Reading side-chain swaps in a nanobody against RecO

The target is the DNA repair protein RecO from the Parcubacteria group, possibly a single domain of it: MLTIVLSRRDFREADQIISCYTKAKGKVELLARGVKKITSKNSAHLEPFSLVDIEIAPGKGIGHLTKVQPINYFSSIRNDLQKSLSAGYVVSLLDKILHVGEKDERIFELLFGWLEHLNFQFSIFNFQLLDGFIVKLLNCLGYDITQTGGLSLELKKDLELLKNSDWQVISECANQITGNDKLHQFIYNFLVERLERRVVDWVK

The starting binder is a nanobody of 113 residues: DVQLQASGGGSVQAGGSLRLSCVASQNLDNRWAMGWYRQVPGSQRERVALIVLGITFYAGSVEGRFTISRDNAKNSIYLQMNNLKPEDSAVYYCRAFRRGDYWGQGTQVTVSS

Here is the predicted structure of the unmutated complex.
Amino acid sequence: MLTIVLSRRDFREADQIISCYTKAKGKVELLARGVKKITSKNSAHLEPFSLVDIEIAPGKGIGHLTKVQPINYFSSIRNDLQKSLSAGYVVSLLDKILHVGEKDERIFELLFGWLEHLNFQFSIFNFQLLDGFIVKLLNCLGYDITQTGGLSLELKKDLELLKNSDWQVISECANQITGNDKLHQFIYNFLVERLERRVVDWVK
Amino acid sequence: DVQLQASGGGSVQAGGSLRLSCVASQNLDNRWAMGWYRQVPGSQRERVALIVLGITFYAGSVEGRFTISRDNAKNSIYLQMNNLKPEDSAVYYCRAFRRGDYWGQGTQVTVSS
Repeated sequence: MLTIVLSRRDFREADQIISCYTKAKGKVELLARGVKKITSKNSAHLEPFSLVDIEIAPGKGIGHLTKVQPINYFSSIRNDLQKSLSAGYVVSLLDKILHVGEKDERIFELLFGWLEHLNFQFSIFNFQLLDGFIVKLLNCLGYDITQTGGLSLELKKDLELLKNSDWQVISECANQITGNDKLHQFIYNFLVERLERRVVDWVK
Repeated sequence: DVQLQASGGGSVQAGGSLRLSCVASQNLDNRWAMGWYRQVPGSQRERVALIVLGITFYAGSVEGRFTISRDNAKNSIYLQMNNLKPEDSAVYYCRAFRRGDYWGQGTQVTVSS
């Protein structure tokens, strides 16, 4: 099944738990046996934000990862420090806030499309790409930030652009968003309020 | 593929007006960014105006003088250029992008002193 790796954590001496966002089943956690062994060939395919095709076998409590076929490592992202940190932030955030077993193909397509845009060789990274991801994610979660009461006209136009535009448009327009240097802070505060939990600010 | 046909260029005196038109070969909805770029020989192409989702963006040098508009029924965008200055002289290109990136043929604008 088509899958993006969200995170990995140690389990026993040689194993890991892999958190994944699958197109078919949403978020799942899988046991990956022996991936910490020096002879493991699957470990390199399970780096965060990798696109992979996986097979799952039933297990006690959680499924077992049986096959990993790499599709896209997103090497251009990994060769750029800021893009790599941002992709790592995004998949870590999704791992933190999404519930296991809740399927939403819109979230998969959002994450996949964002990673593809970032991986494009000539794309320029800016923090509005992260702001845009968060605005679109909130909308998938049922929180339309553009409907917030008391928005200035300029702020509402900027939020509408982030919510509804494709990534290339956001990239090219971001530095010319009219005059609202508080846009990021509004998005961050909205996210924190809706999640009712601490998240690290992606603009640091 | 999308084909873009630009027209409406010409020569005017400083202080004059022109209206550029760009017609797309197929229906592009408002999620497509469409706009105008200009190039003087020996310089890089610069963005003049852009429209996407009914939101407009202008270069600072043309703000208040130029107006971009979009007519989806005619698959067209327009650039109304008022109070033209000699520095507005350039070849003007229309562009459309979303899932692809398409450029029209240029139309020459020449503003005399």

The site of interest is a mostly helical stretch of the target from K157 to Q176. It mixes nonpolar L161, V169 and C173 with polar N164, S165 and Q168 and acidic D158, E160, D166 and E172. Numbering runs sequentially along each chain and follows no antibody scheme.

All structures and binding outcomes here are predictions, with no experiment behind them. Each variant is made from the running best and compared with it. At first that is the starting nanobody, which has no reliable placement on the target.

Problem: Does L53H, in CDR2, do anything to binding at all?

Solution: Yes, it is predicted to weaken it. A polar ring replaces a nonpolar side chain, but neither design docks reliably, so contacts cannot explain the loss.

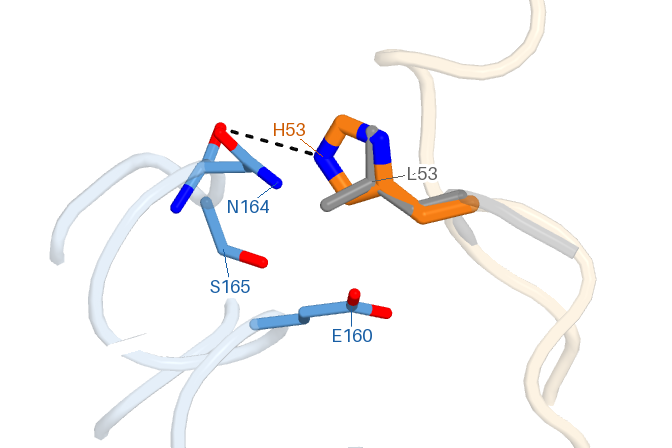
L53H with target E160, N164 and S165, showing the old side chain in gray, the new one in orange and target residues in blue. Only one of the repeated predictions is pictured each time, with dashes for its possible hydrogen bonds; a bond that most other predictions lack is treated as absent in the text.

Problem: Is F57E, in CDR2, enhancing, neutral or detrimental for affinity?

Solution: Detrimental, by prediction. Trading an aromatic ring for an acid may remove useful nonpolar surface, though there is no settled pose to check this against.

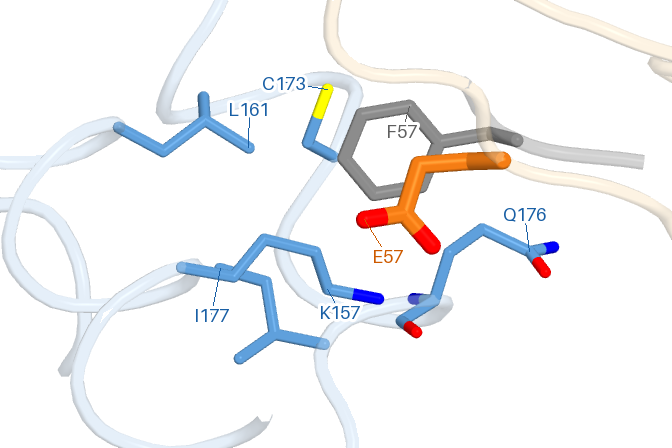
F57E with target K157, L161, C173, Q176 and I177.

Problem: Could V52D in CDR2, with R95E in CDR3, cost the binder some of its grip?

Solution: Yes, the modelled grip loosens. Both swaps make the binder more negative, which may suit an acidic site poorly, but the pose stays uncertain and their effects cannot be separated.

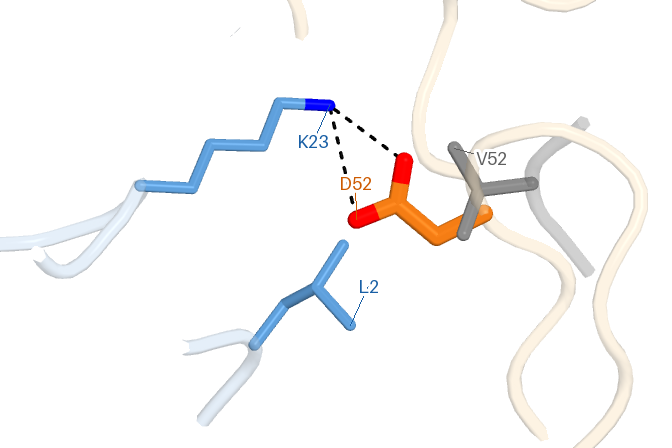
V52D with target L2 and K23, the old binder laid onto the new pose.

Problem: Does the variant with N30P and A33G, both in CDR1, hold onto the target as well as before?

Solution: No, it is expected to hold on less well. Proline restricts the backbone and glycine frees it, so the loop may change shape. No dependable contacts are available to say more.

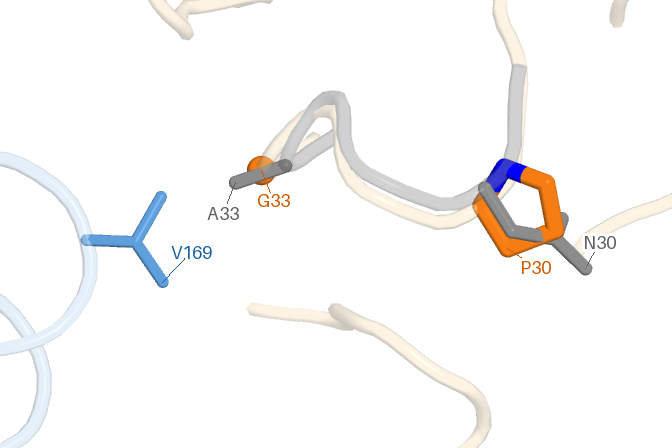
A33G and N30P with target V169.

Problem: Do L53G and I55N, both in CDR2, do anything to binding?

Solution: Yes, they weaken predicted binding. The loop gives up two nonpolar side chains, a plausible cost, and the binder still finds no clear placement.

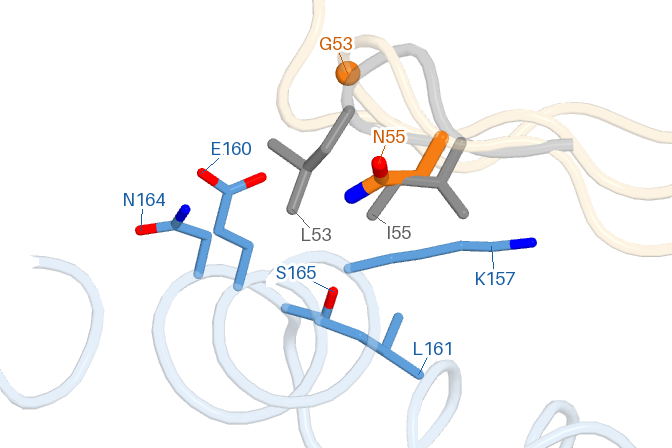
I55N and L53G with target K157, E160, L161, N164 and S165.

Problem: Classify the effect of V52S, in CDR2, on affinity: enhancing, neutral or detrimental?

Solution: Detrimental, as computed. Serine is smaller and more polar than valine, so this position may prefer a nonpolar group, although the pose remains unresolved.

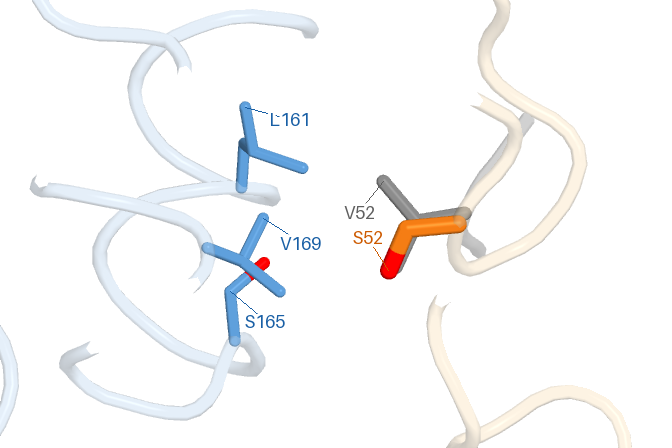
V52S with target L161, S165 and V169.

Problem: Could R95F, in CDR3, cost the binder some grip?

Solution: Yes, the predicted grip loosens. Arginine is now replaced on its own, which suggests that its charge or reach is useful. The docking is too uncertain to identify a partner.

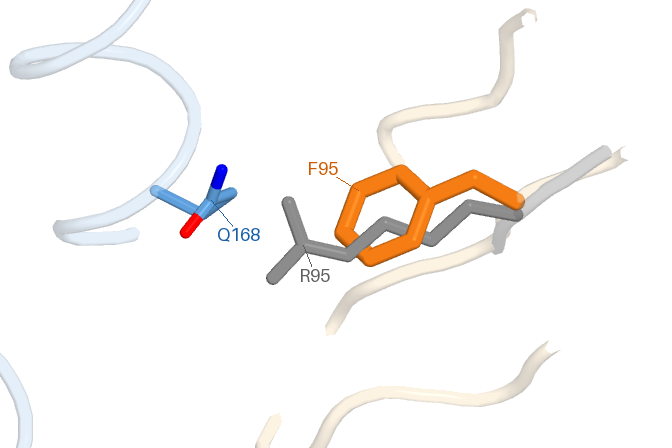
R95F with target Q168, the old binder laid onto the new pose.

Problem: With D101S in CDR3, does the binder hold on as well as before?

Solution: Yes, and far better in the prediction. A credible pose appears, in which binder S101 just grazes target Q168. So light a contact hardly explains the gain; removing a negative charge may instead help CDR3 settle against an acidic surface. This variant becomes the running best.

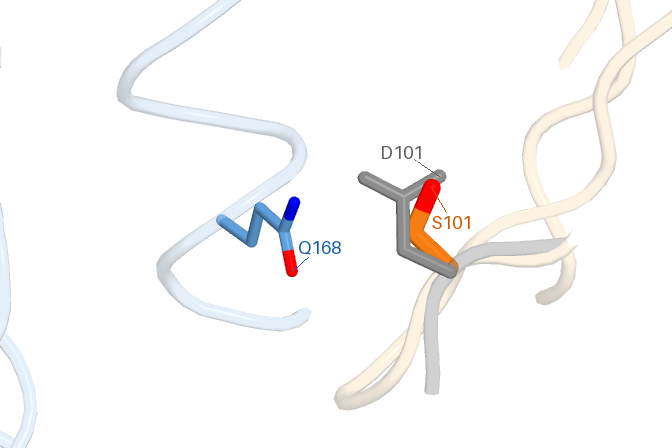
D101S with target Q168.

Problem: Does R31K, in CDR1, do anything to binding at all?

Solution: Yes, it strengthens predicted binding. The arginine has no lasting contact, whereas the lysine brushes target N164 and V169. A slimmer side chain with the same charge may fit the edge of the interface more easily. R31K joins D101S in the running best.

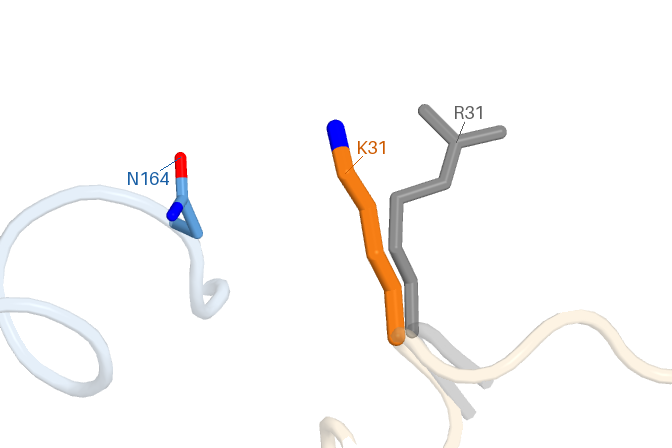
R31K with target N164.

Problem: Classify G54D in CDR2 together with S101D in CDR3: enhancing, neutral or detrimental?

Solution: Detrimental, with a large predicted loss. Binder position 54 stays out of steady contact, while the restored D101 turns a light touch on target Q168 into a hydrogen bond. An added bond evidently does not guarantee a better design. The earlier gain from D101S makes the reversal the likelier cause, though G54D may contribute.

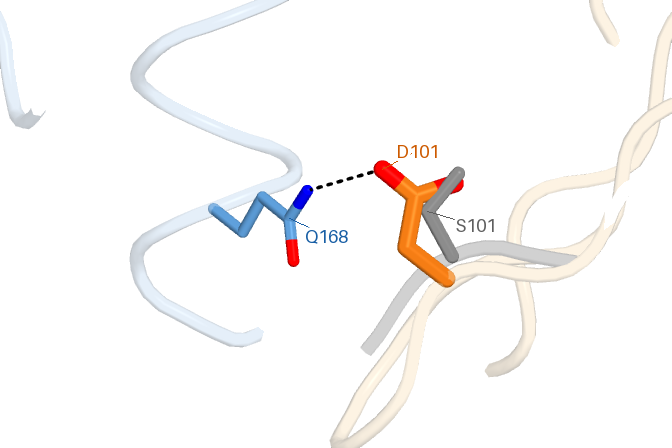
S101D with target Q168.

Problem: Could L53R in CDR2, with F97Y in CDR3, cost the binder some grip?

Solution: Yes, the modelled grip loosens sharply, and the pose becomes unreliable. In the running best, binder L53 rests on target L161 and N164, and binder F97 lies against target Q168, V169 and E172. Adding a charge or a hydroxyl could upset this packing, and either swap may be responsible.

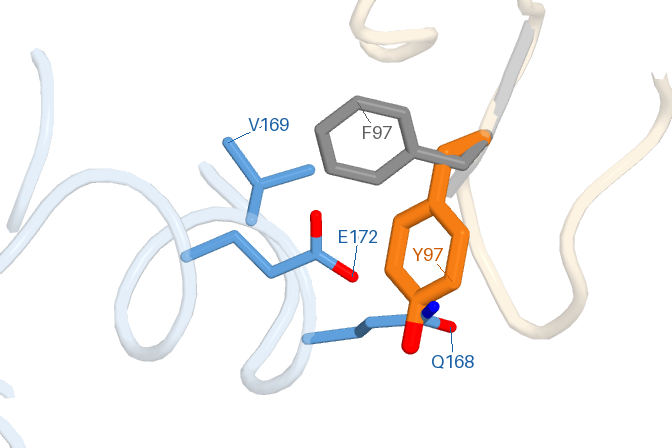
F97Y with target Q168, V169 and E172, the variant laid onto the earlier pose.

Problem: Does the variant with K31L in CDR1 and R98Y in CDR3 hold on as well as before?

Solution: No, it is predicted to hold on far less well, with no clear placement. Before the swaps, binder K31 only skims the target, while R98 packs against target D166 and forms a salt bridge with it. Tyrosine cannot supply that charge pairing, a plausible cause that this double swap does not isolate.

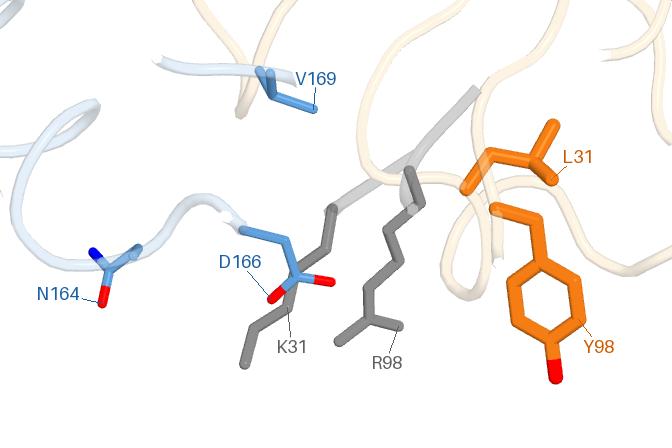
R98Y and K31L with target N164, D166 and V169, the variant laid onto the earlier pose.

Problem: Does R98H alone, in CDR3, do anything to binding?

Solution: Yes, it greatly weakens predicted binding. Histidine makes a hydrogen bond to target D166 in place of arginine's packing and salt bridge. Neighboring binder R99 also trades its salt bridge with D166 for a backbone hydrogen bond, and binder A33 leaves target V169. New contacts, a hydrogen bond from binder Y37 to target E172 and packing of binder F57 on target L161, do not compensate. Position 98 appears to need a long, positive side chain.

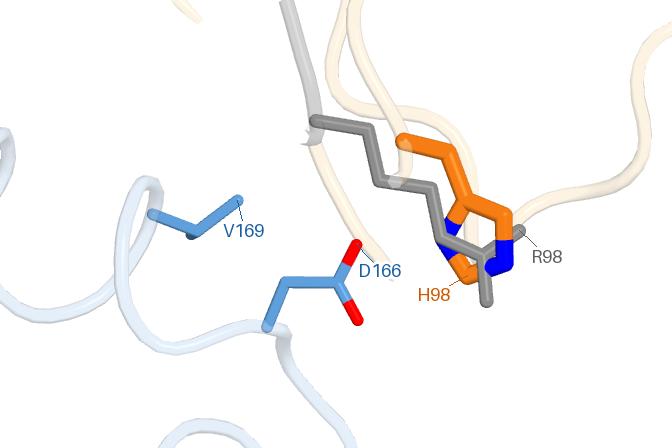
R98H with target D166 and V169.

Problem: Are I55Y and F57L, together in CDR2, enhancing, neutral or detrimental?

Solution: Strongly detrimental, by prediction, and the binder no longer docks convincingly. In the running best, binder I55 sits against target K157 and L161, and binder F57 against target C173 and Q176. Tyrosine may crowd the first patch, or leucine may cover the second too poorly.

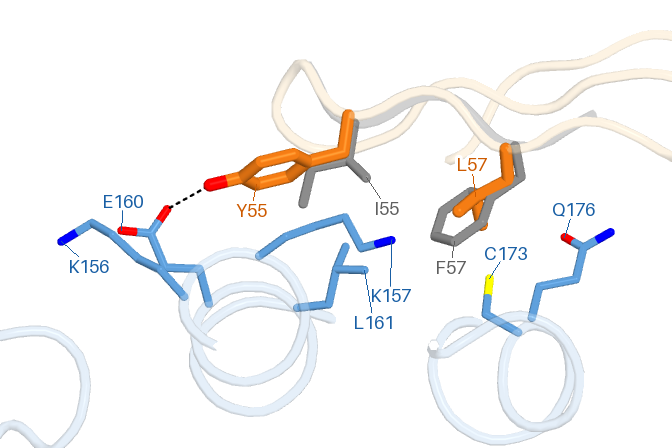
I55Y and F57L with target K156, K157, E160, L161, C173 and Q176.

Problem: Could V52I, in CDR2, cost the binder some of its grip?

Solution: Yes, the computed grip loosens a great deal. Isoleucine keeps valine's contact with target V169 and also reaches L161, while binder G100 gains a backbone hydrogen bond to target Q168. These contacts do not explain the loss, although the extra bulk may subtly strain the fit.

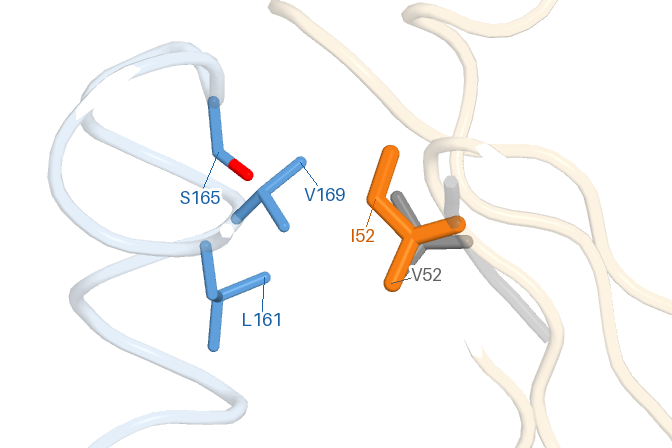
V52I with target L161, S165 and V169.

Problem: Does the variant with T56I and F57Y, both in CDR2, hold on as well as before?

Solution: Yes, and it is predicted to hold on better. Binder position 56 has no stable contact either way. Binder Y57 still lies against target Q176 but no longer against C173, and the backbone of binder G100 gains a hydrogen bond to target Q168. A ring with a polar tip may suit the glutamine, or isoleucine may steady the loop. Neither swap can take sole credit, and both enter the running best.

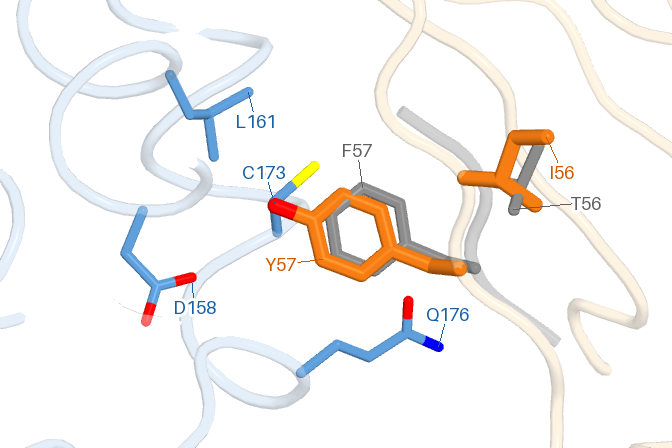
F57Y and T56I with target D158, L161, C173 and Q176.

Problem: Do G54D in CDR2 and G100Y in CDR3 do anything to binding?

Solution: Not really, the pair is about neutral in the prediction. Binder position 54 again makes no steady contact. Y100 loses glycine's backbone bond to target Q168, and binder R99 loses its salt bridge with target D166. These contacts may be dispensable, or their loss may be offset in some unseen way. The running best stays unchanged.

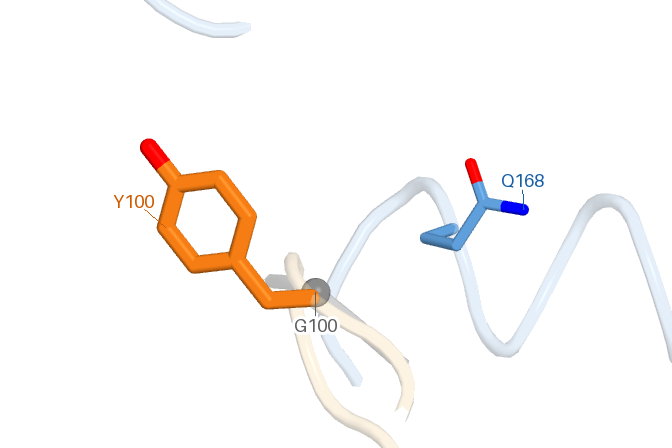
G100Y with target Q168.

The best design overall carries R31K, T56I, F57Y and D101S: DVQLQASGGGSVQAGGSLRLSCVASQNLDNKWAMGWYRQVPGSQRERVALIVLGIIYYAGSVEGRFTISRDNAKNSIYLQMNNLKPEDSAVYYCRAFRRGSYWGQGTQVTVSS

Its predicted binding is far better than that of the start, though the modelled interface is only moderately confident.

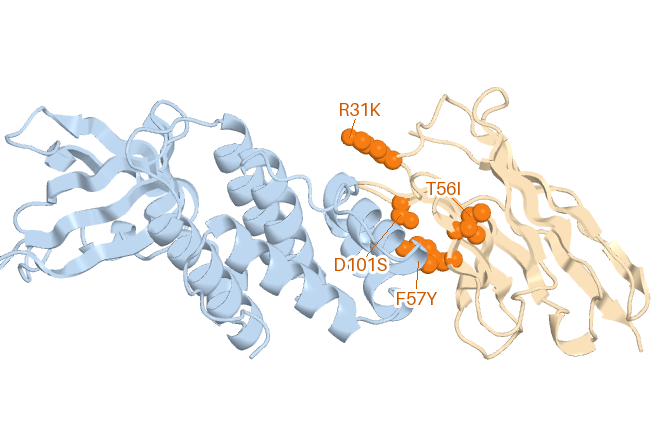
The whole final complex, with the target in pale blue, the binder in pale orange and side chains that differ from the start as orange spheres.

For this target, the predictions favor positive side chains facing its acids. Binder R98 and R99 pair with target D166, and binder R95 with target E172, with the clearest evidence for arginine at 98. Framework R47 adds hydrogen bonds to target Q176 and the E172 backbone, although no variant tests it.

They also favor closely sized nonpolar groups. Binder A33, V52 and F97 gather on target V169, binder L53 meets target N164, and binder I55 covers target K157 and L161. An aromatic ring at binder position 57 suits target Q176, with tyrosine favored in the company of I56. At the binder's edges, serine is preferred at 101 and lysine at 31.

The predictions argue against aspartate at binder position 101, against giving up the arginines at 95 and 98, against histidine at 53, and against making V52 either larger or polar. Extra contacts alone are a poor guide, since several variants gain them and still fare much worse.